# Side-chain changes in a minibinder against a Sphingomonadales DUF928 protein

The target was a DUF928 domain-containing protein from Sphingomonadales.

Target sequence: MFLVLGAMSFAAAPATACSMASGYKVPTNLELAIKGETIIIGEVIGERTGSNEWNHAVLVRPLTLLKGETLPDQVEIAGAAVAPPQVPVTLSAPGELRAPNPDAMSGYCVRYHFTKGGKLLLFLARDEQSQLVPFRSAFSRDSEDVADEDALWVKAVREYAAISLLPPEDQRRAIKSRIAALQAAGDSDSLAIARDLTIELSGKRRPPFD

Starting binder sequence: SIADVLRYLLKHIHYAFKKEDAKQVIKDIKEAMKGTKEEQIKNLEEVIEKHKGIEKADELEAVIRMFIMQLEKQ

Computed backbone of the complex, before any changes:
């Protein structure tokens, strides 16, 4: 159940897919990296409680800058909460590069529950007040858990971040170059990233509930 | 539970959309939940149509249709 069911968390019935004429497509990994003006690894250190659950936020201490010029002092995930110790939070699978954390697919749209001390990879974009805040998009990999800087997801995002800094007309050539180099390196992480870049190059997208 | 799914739908709209749009959409969804299940579904489809002009309207439709799917399973 655990492994097989996790792999099928995105699947929707074919008839449901036919009724999904919304036009919305879950952001690809490159699109997330582009949206992220600043990309960080940060540690969940606590929460700020408000007058109701909609005014709460999770407090994140930035640890590592993956893209951008300045590491922010603190980041908040609006509306999020720190789960009590006795309530399990599903962590992101270390080998996953395509599917979001299962909590983003369990009817909650995005992740809103985190573990104190957990580390997250976050894509920061400017809000209406020009403040860098976590980008949030339904069913996406916008806030995945990472164990450390050597995590597969971190390595993948470093590749996408570097590509995102190039002019759009150069990005496809850069993706092809990185695929070849990663294939030549031949270790398991490099090969996994090369496969993910190949999907990105193909332009294949997944609508929600496919 | 369907009540939990609704609560998280509204939370997502509150935080992921422009404040003015989110306020009106949330109000309309709450109103749409009155009546029978069949009426709720019809009302929610009207919410989707009413708000087709907002920023990220395609994402709004997707999350509301996910909710409709959950509602239909009740």

All structures and outcomes described here are computed predictions, plausible but never verified by measurement.

## Contacts around the target's Trp54 and Ser22

The first mutant, His12Trp/His14Ile, altered the binder's first helix, where His12 lay against the target's Cys109 and Ala138, and His14 against its Trp54. Computed binding went down sharply, and the binder could no longer be placed reliably. Tryptophan may have been too bulky, or isoleucine a poor partner for Trp54, but the two effects could not be separated. The starting design remained the running best.

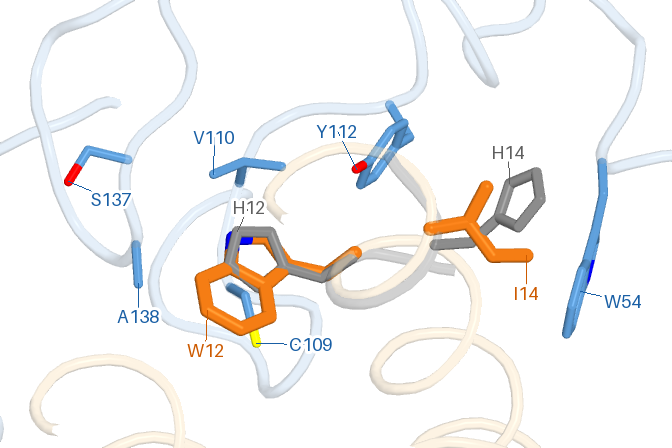
His12Trp/His14Ile overlaid on the earlier pose, with old side chains in gray, new ones in orange, and target residues, including Trp54, Cys109 and Ala138, in blue. Throughout, dashed lines are the polar contacts of just the one model drawn; the text goes by what most predictions agree on, which may be fewer bonds.

Glu61Val/Met66Arg changed the binder's fourth helix. Glu61 had touched the target's Ala21 and Ser22, and Met66 its Gly107 and Phe209. This pair sent computed binding far down and left no dependable model of the complex. A charged arginine in methionine's largely nonpolar surroundings was a plausible cause, although the valine could also have contributed.

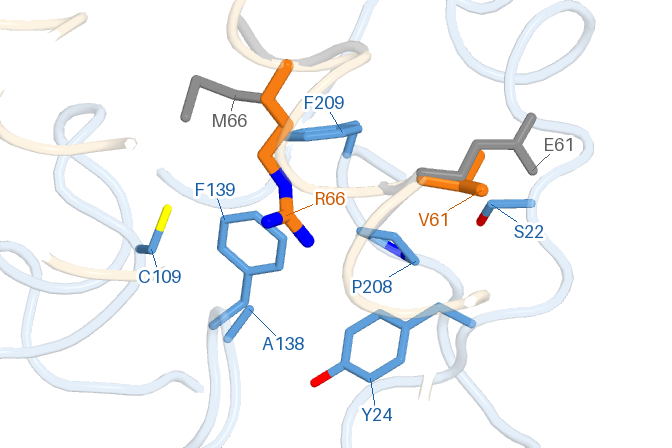
Glu61Val/Met66Arg superimposed on the earlier pose, near the target's Ser22, Phe139 and Phe209.

Ile26Leu moved a single methyl branch on a residue in the binder's second helix that rested on the target's Trp54. Computed binding went down a long way. With the binder's placement uncertain, no new contact explained the size of the drop; perhaps the fit against the indole ring depended on isoleucine's exact shape.

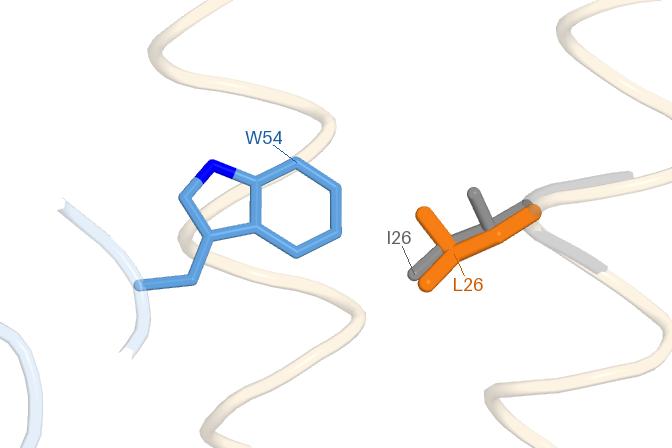
Ile26Leu beside the target's Trp54, drawn in the earlier pose.

Glu61Tyr put an aromatic ring in place of the binder's acidic side chain beside the target's Ala21 and Ser22. Computed binding went down, though less steeply than in the preceding mutants, and the docking was unreliable. Those two small target residues probably offered little surface for burying a ring.

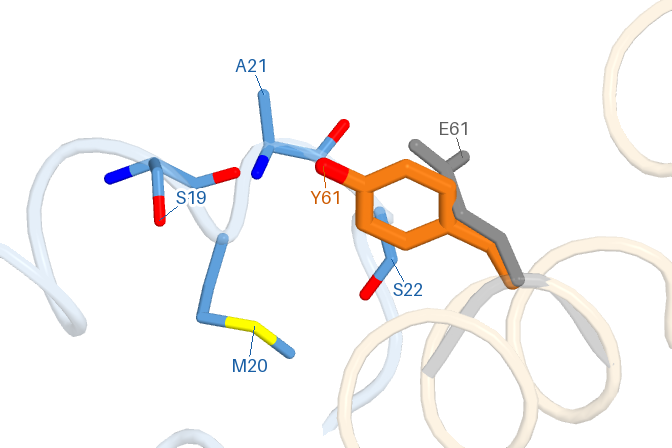
Glu61Tyr overlaid on the earlier pose, alongside target residues Ser19 to Ser22.

## The fourth helix against the target's Tyr24, Ala138 and Phe139

The binder's Glu59 lay against the target's Tyr24 and Ala138 and hydrogen-bonded to the Ala138 backbone. Glu59Leu/Met66Ile replaced both it and the methionine next to the target's Gly107 and Phe209 with branched hydrocarbons. Computed binding went down heavily, with no trustworthy geometry to inspect. Leucine's side chain could not have kept the hydrogen bond, and isoleucine had less reach than methionine, so either might have been responsible.

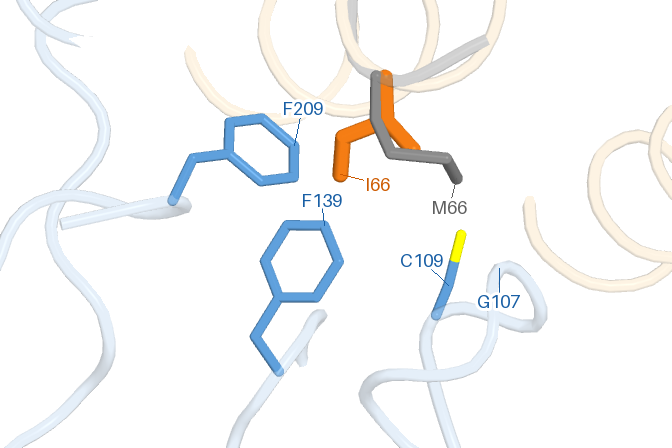
The Met66Ile change in the earlier pose, with the target's Gly107, Phe139 and Phe209.

Glu59Asp kept the binder's negative charge beside the target's Tyr24 and Ala138 but shortened the side chain by one methylene. Computed binding went far down, and the arrangement of the complex became uncertain. Charge alone was apparently not enough: the carboxylate probably needed glutamate's length to reach the target backbone.

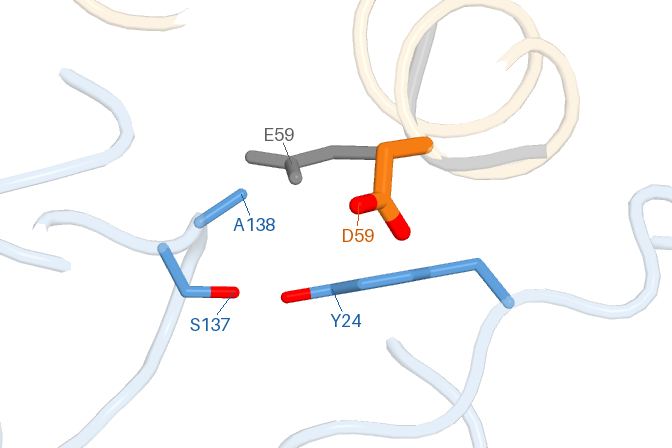
Glu59Asp set into the earlier pose beside the target's Tyr24, Ser137 and Ala138.

Glu59Lys/Met69Gly reversed that charge and removed the side chain of the binder's Met69, which had touched the target's Thr16 and Phe209. Computed binding again went down steeply, without a clear docking position. Lysine could not stand in as a hydrogen-bond acceptor, while glycine offered no side chain to pack and tends to loosen helices; both may have mattered.

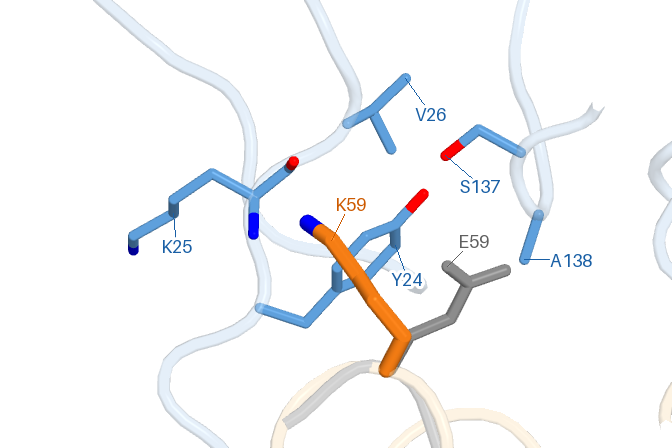
The Glu59Lys change overlaid on the earlier pose, near the target's Tyr24, Lys25 and Ala138.

The binder's Val63 sat against the target's Cys109 and Phe139, and Val63Met made it longer and more flexible. The change took computed binding well down, and no new contacts could be assigned with confidence. Valine may already have filled the available space.

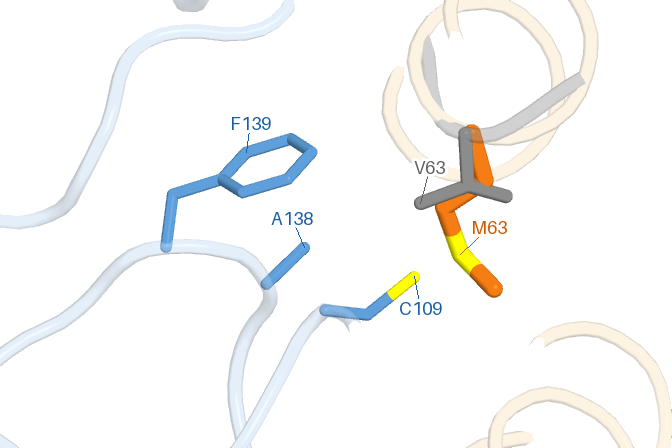
Val63Met in the earlier pose, facing the target's Cys109, Ala138 and Phe139.

Val63Phe presented a rigid ring to the same target pair, Cys109 and Phe139. Here too computed binding went down sharply and the binder's position was poorly defined. Since both larger hydrophobic residues fared badly, size seemed the likely limit at this position.

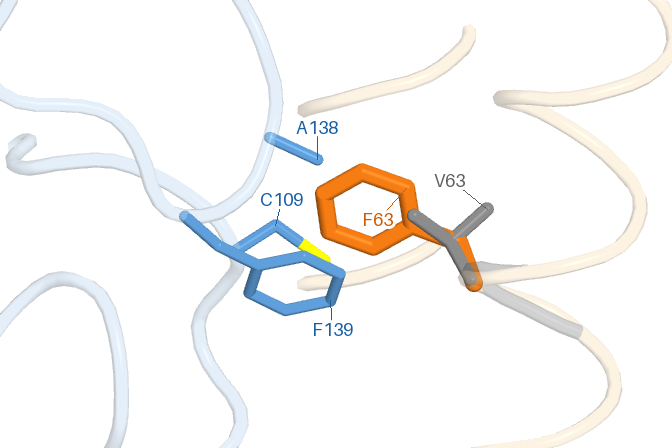
Val63Phe superimposed on the earlier pose, with the target's Cys109, Ala138 and Phe139.

Met66Leu changed only the binder residue touching the target's Gly107 and Phe209, keeping it nonpolar and similar in volume. Computed binding went down by a wide margin, and the modelled complex was doubtful. Hydrophobicity alone did not seem to suffice, perhaps because a shorter, forked side chain could not span the gap between those residues.

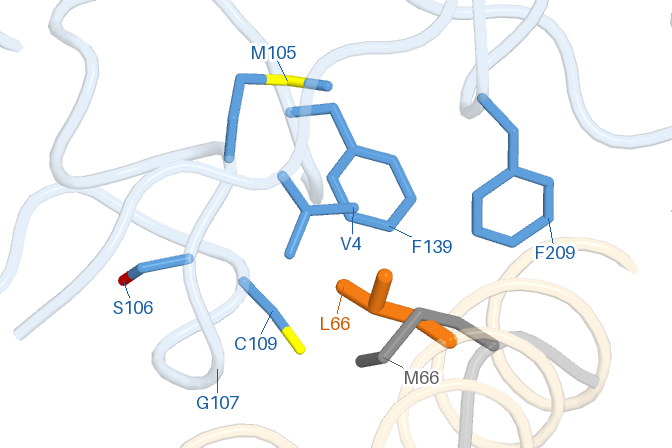
Met66Leu with nearby target residues, including Met105, Gly107, Phe139 and Phe209.

Glu59Met roughly preserved the length of the binder side chain lying on the target's Tyr24 and Ala138, but removed its carboxylate. Computed binding went down substantially, leaving no convincing pose. Taken with the aspartate result, this suggested that the position needed both reach and a strong hydrogen-bond acceptor.

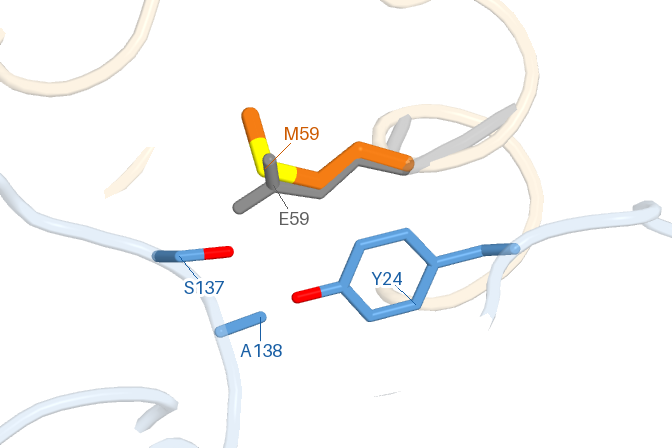
Glu59Met drawn in the earlier pose next to the target's Tyr24, Ser137 and Ala138.

## The target loops around Tyr108 and Ala138

Tyr8Asn/Glu59Ile involved both of the binder's main contact helices. Tyr8 had nestled against the target's Tyr108, Tyr112 and His113, hydrogen-bonding to the histidine, while Glu59 bonded to the backbone of the target's Ala138. Computed binding went far down, and the new contacts were too uncertain to read. Losing the aromatic surface may have hurt, but the other results at position 59 suggested that losing glutamate could have been enough.

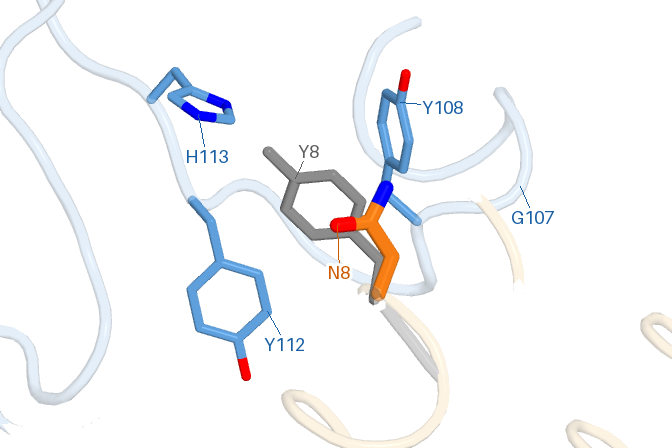
The Tyr8Asn change overlaid on the earlier pose, by the target's Tyr108, Tyr112 and His113.

Glu59Phe placed an aromatic ring where the binder's glutamate had met the target's Tyr24 and Ala138. It brought computed binding down severely, with no reliable placement. Any stacking on Tyr24 presumably failed to make up for the missing backbone hydrogen bond.

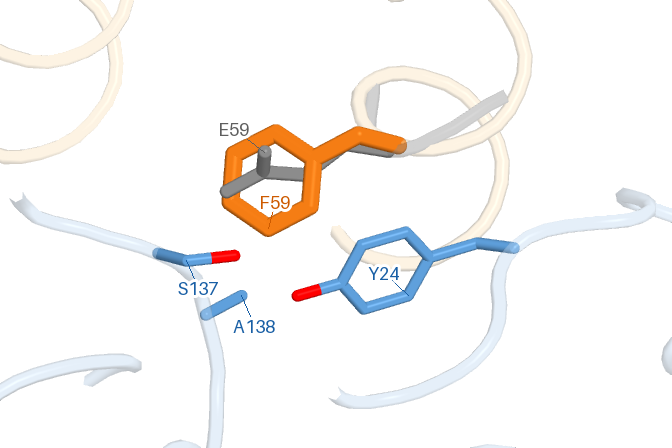
Glu59Phe in the earlier pose, beside the target's Tyr24, Ser137 and Ala138.

Met66Tyr exchanged the binder's flexible contact with the target's Gly107 and Phe209 for a ring bearing a hydroxyl. Computed binding went up, and this mutant became the running best. Tyr66 kept both contacts, added one with the target's Phe139, and hydrogen-bonded to the target backbone at Met105 and Gly107. Tyrosine probably suited a site that combined aromatic walls with available backbone groups, which leucine's side chain could not have bonded to.

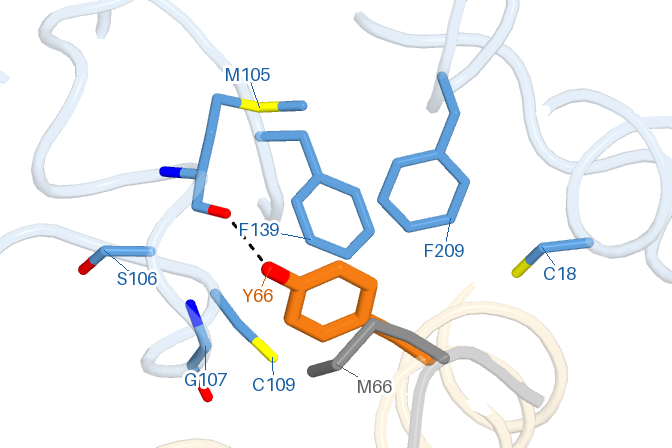
Met66Tyr among the target's Met105, Gly107, Phe139 and Phe209.

With Tyr66 carried forward, Glu59Tyr/Glu61Tyr replaced two binder glutamates, the first contacting the target's Tyr24 and Ala138, the second now touching only its Ser22. Computed binding went down steeply from the running best, and the docking lost definition. This agreed with the earlier losses at each position, although their shares here were unknown.

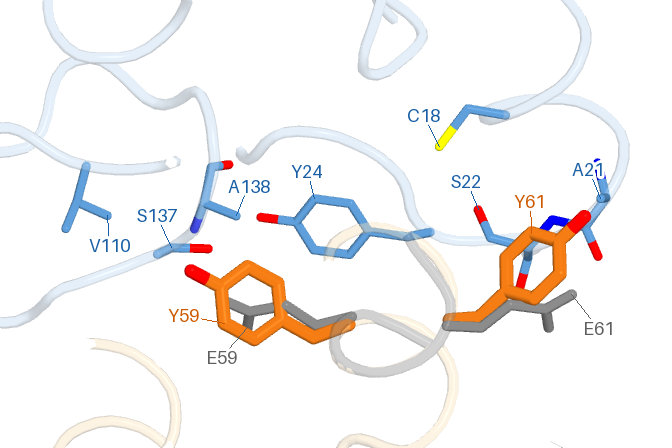
Glu59Tyr/Glu61Tyr superimposed on the earlier pose, with the target's Ser22, Tyr24 and Ala138.

## The helical contact face and its surroundings

Ala62Ile/Arg65Asn enlarged the binder's Ala62, which sat against the target's Tyr24, and shortened Arg65, which only grazed the target's Ala21. Computed binding went down, and the binder adopted a different pose. Ile62 now met the target's Met20, Phe139, Pro208 and Phe209, while Asn65 touched its Arg206 and hydrogen-bonded to the backbone of its Pro207. Isoleucine may have been too large to fit against Tyr24, though neither change was tested alone.

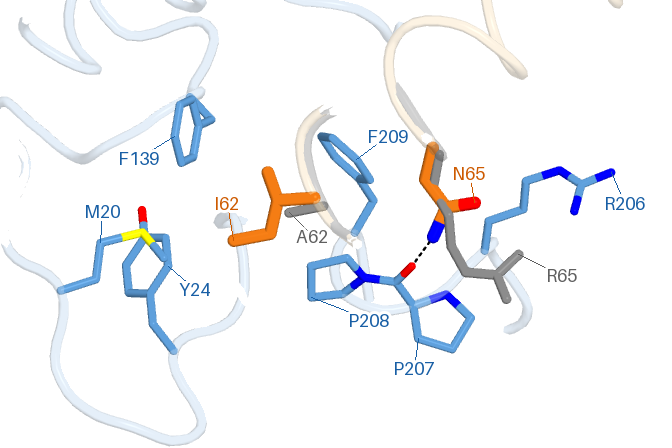
Ala62Ile/Arg65Asn with the old binder overlaid on the new pose, near the target's Tyr24, Phe139 and Arg206 to Phe209.

Glu49Lys reversed a charge on the binder's third helix, at a position with no persistent target contact. Computed binding stayed about level, and the change was not kept. Lys49 made no lasting contact either, which probably explained the tolerance. Elsewhere, the binder's Lys11 lost its packing against the target's Gly79 at no evident cost.

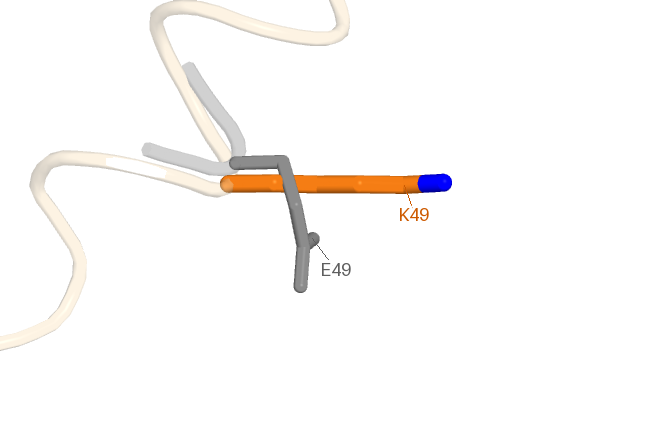
Glu49Lys, with no target residue near enough to be drawn.

His12Tyr/Asn43Arg paired changes in the binder's first and third helices. In the running best, His12 only brushed the target's Val110, Tyr112 and Arg136 to Ala138, and Asn43 had no regular partner on the target. Computed binding went up greatly, making this the running best. Tyr12 fitted against the target's Tyr108, Cys109, Val110 and Ala138 and hydrogen-bonded to the Ala138 backbone, whereas Arg43 found no stable contact.

Neighbouring binder residues adjusted too. Lys11 traded its hydrogen bond to the target's Gly79 backbone for one to its Tyr112, Tyr15 gained one to the target's His56 backbone, and Tyr8 let go of the target's His113. The contacts pointed to Tyr12 bridging two target loops, with a shape and a hydroxyl that tryptophan lacked, but without a single mutant the gain had to be credited to the pair.

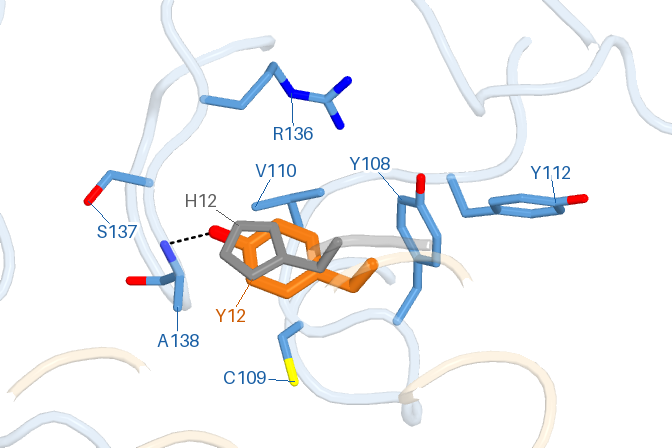
The His12Tyr change with the target's Tyr108, Cys109, Val110 and Ala138.

## The whole interface

The best design overall was His12Tyr/Asn43Arg/Met66Tyr, whose computed binding was far above that of the starting binder.

Final binder sequence: SIADVLRYLLKYIHYAFKKEDAKQVIKDIKEAMKGTKEEQIKRLEEVIEKHKGIEKADELEAVIRYFIMQLEKQ

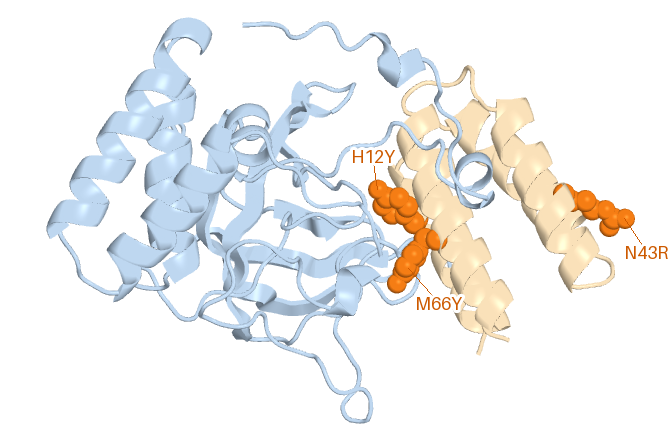
The final complex, with the target in pale blue, the binder in pale orange, and side chains that differ from the start as orange spheres.

The predictions favored an interface carried by the binder's first and fourth helices, with tyrosines at positions 12 and 66 that combined ring packing with hydrogen bonds to the target's loop backbone. In the final model, Tyr12 bonded to the target's Ala138, and Tyr66 bonded to its Met105 while lying against its Phe139 and Phe209. The binder's Tyr8 and Lys11 covered the target's Tyr108 and Tyr112, and its His14, Tyr15 and Ile26 gathered around the target's Trp54. Of these five binder residues only Ile26 was changed alone, and even leucine was a poor substitute.

Along the fourth helix, the predictions favored glutamate at binder position 59 over every replacement tried, a compact valine at 63, glutamate over tyrosine at 61 and, less certainly, a small residue at 62. They argued against shortening or removing the carboxylate at 59, adding bulk at 63, or using a branched aliphatic residue at 66. Larger side chains seemed most useful where a ring had room to pack and its hydroxyl could reach the target's backbone.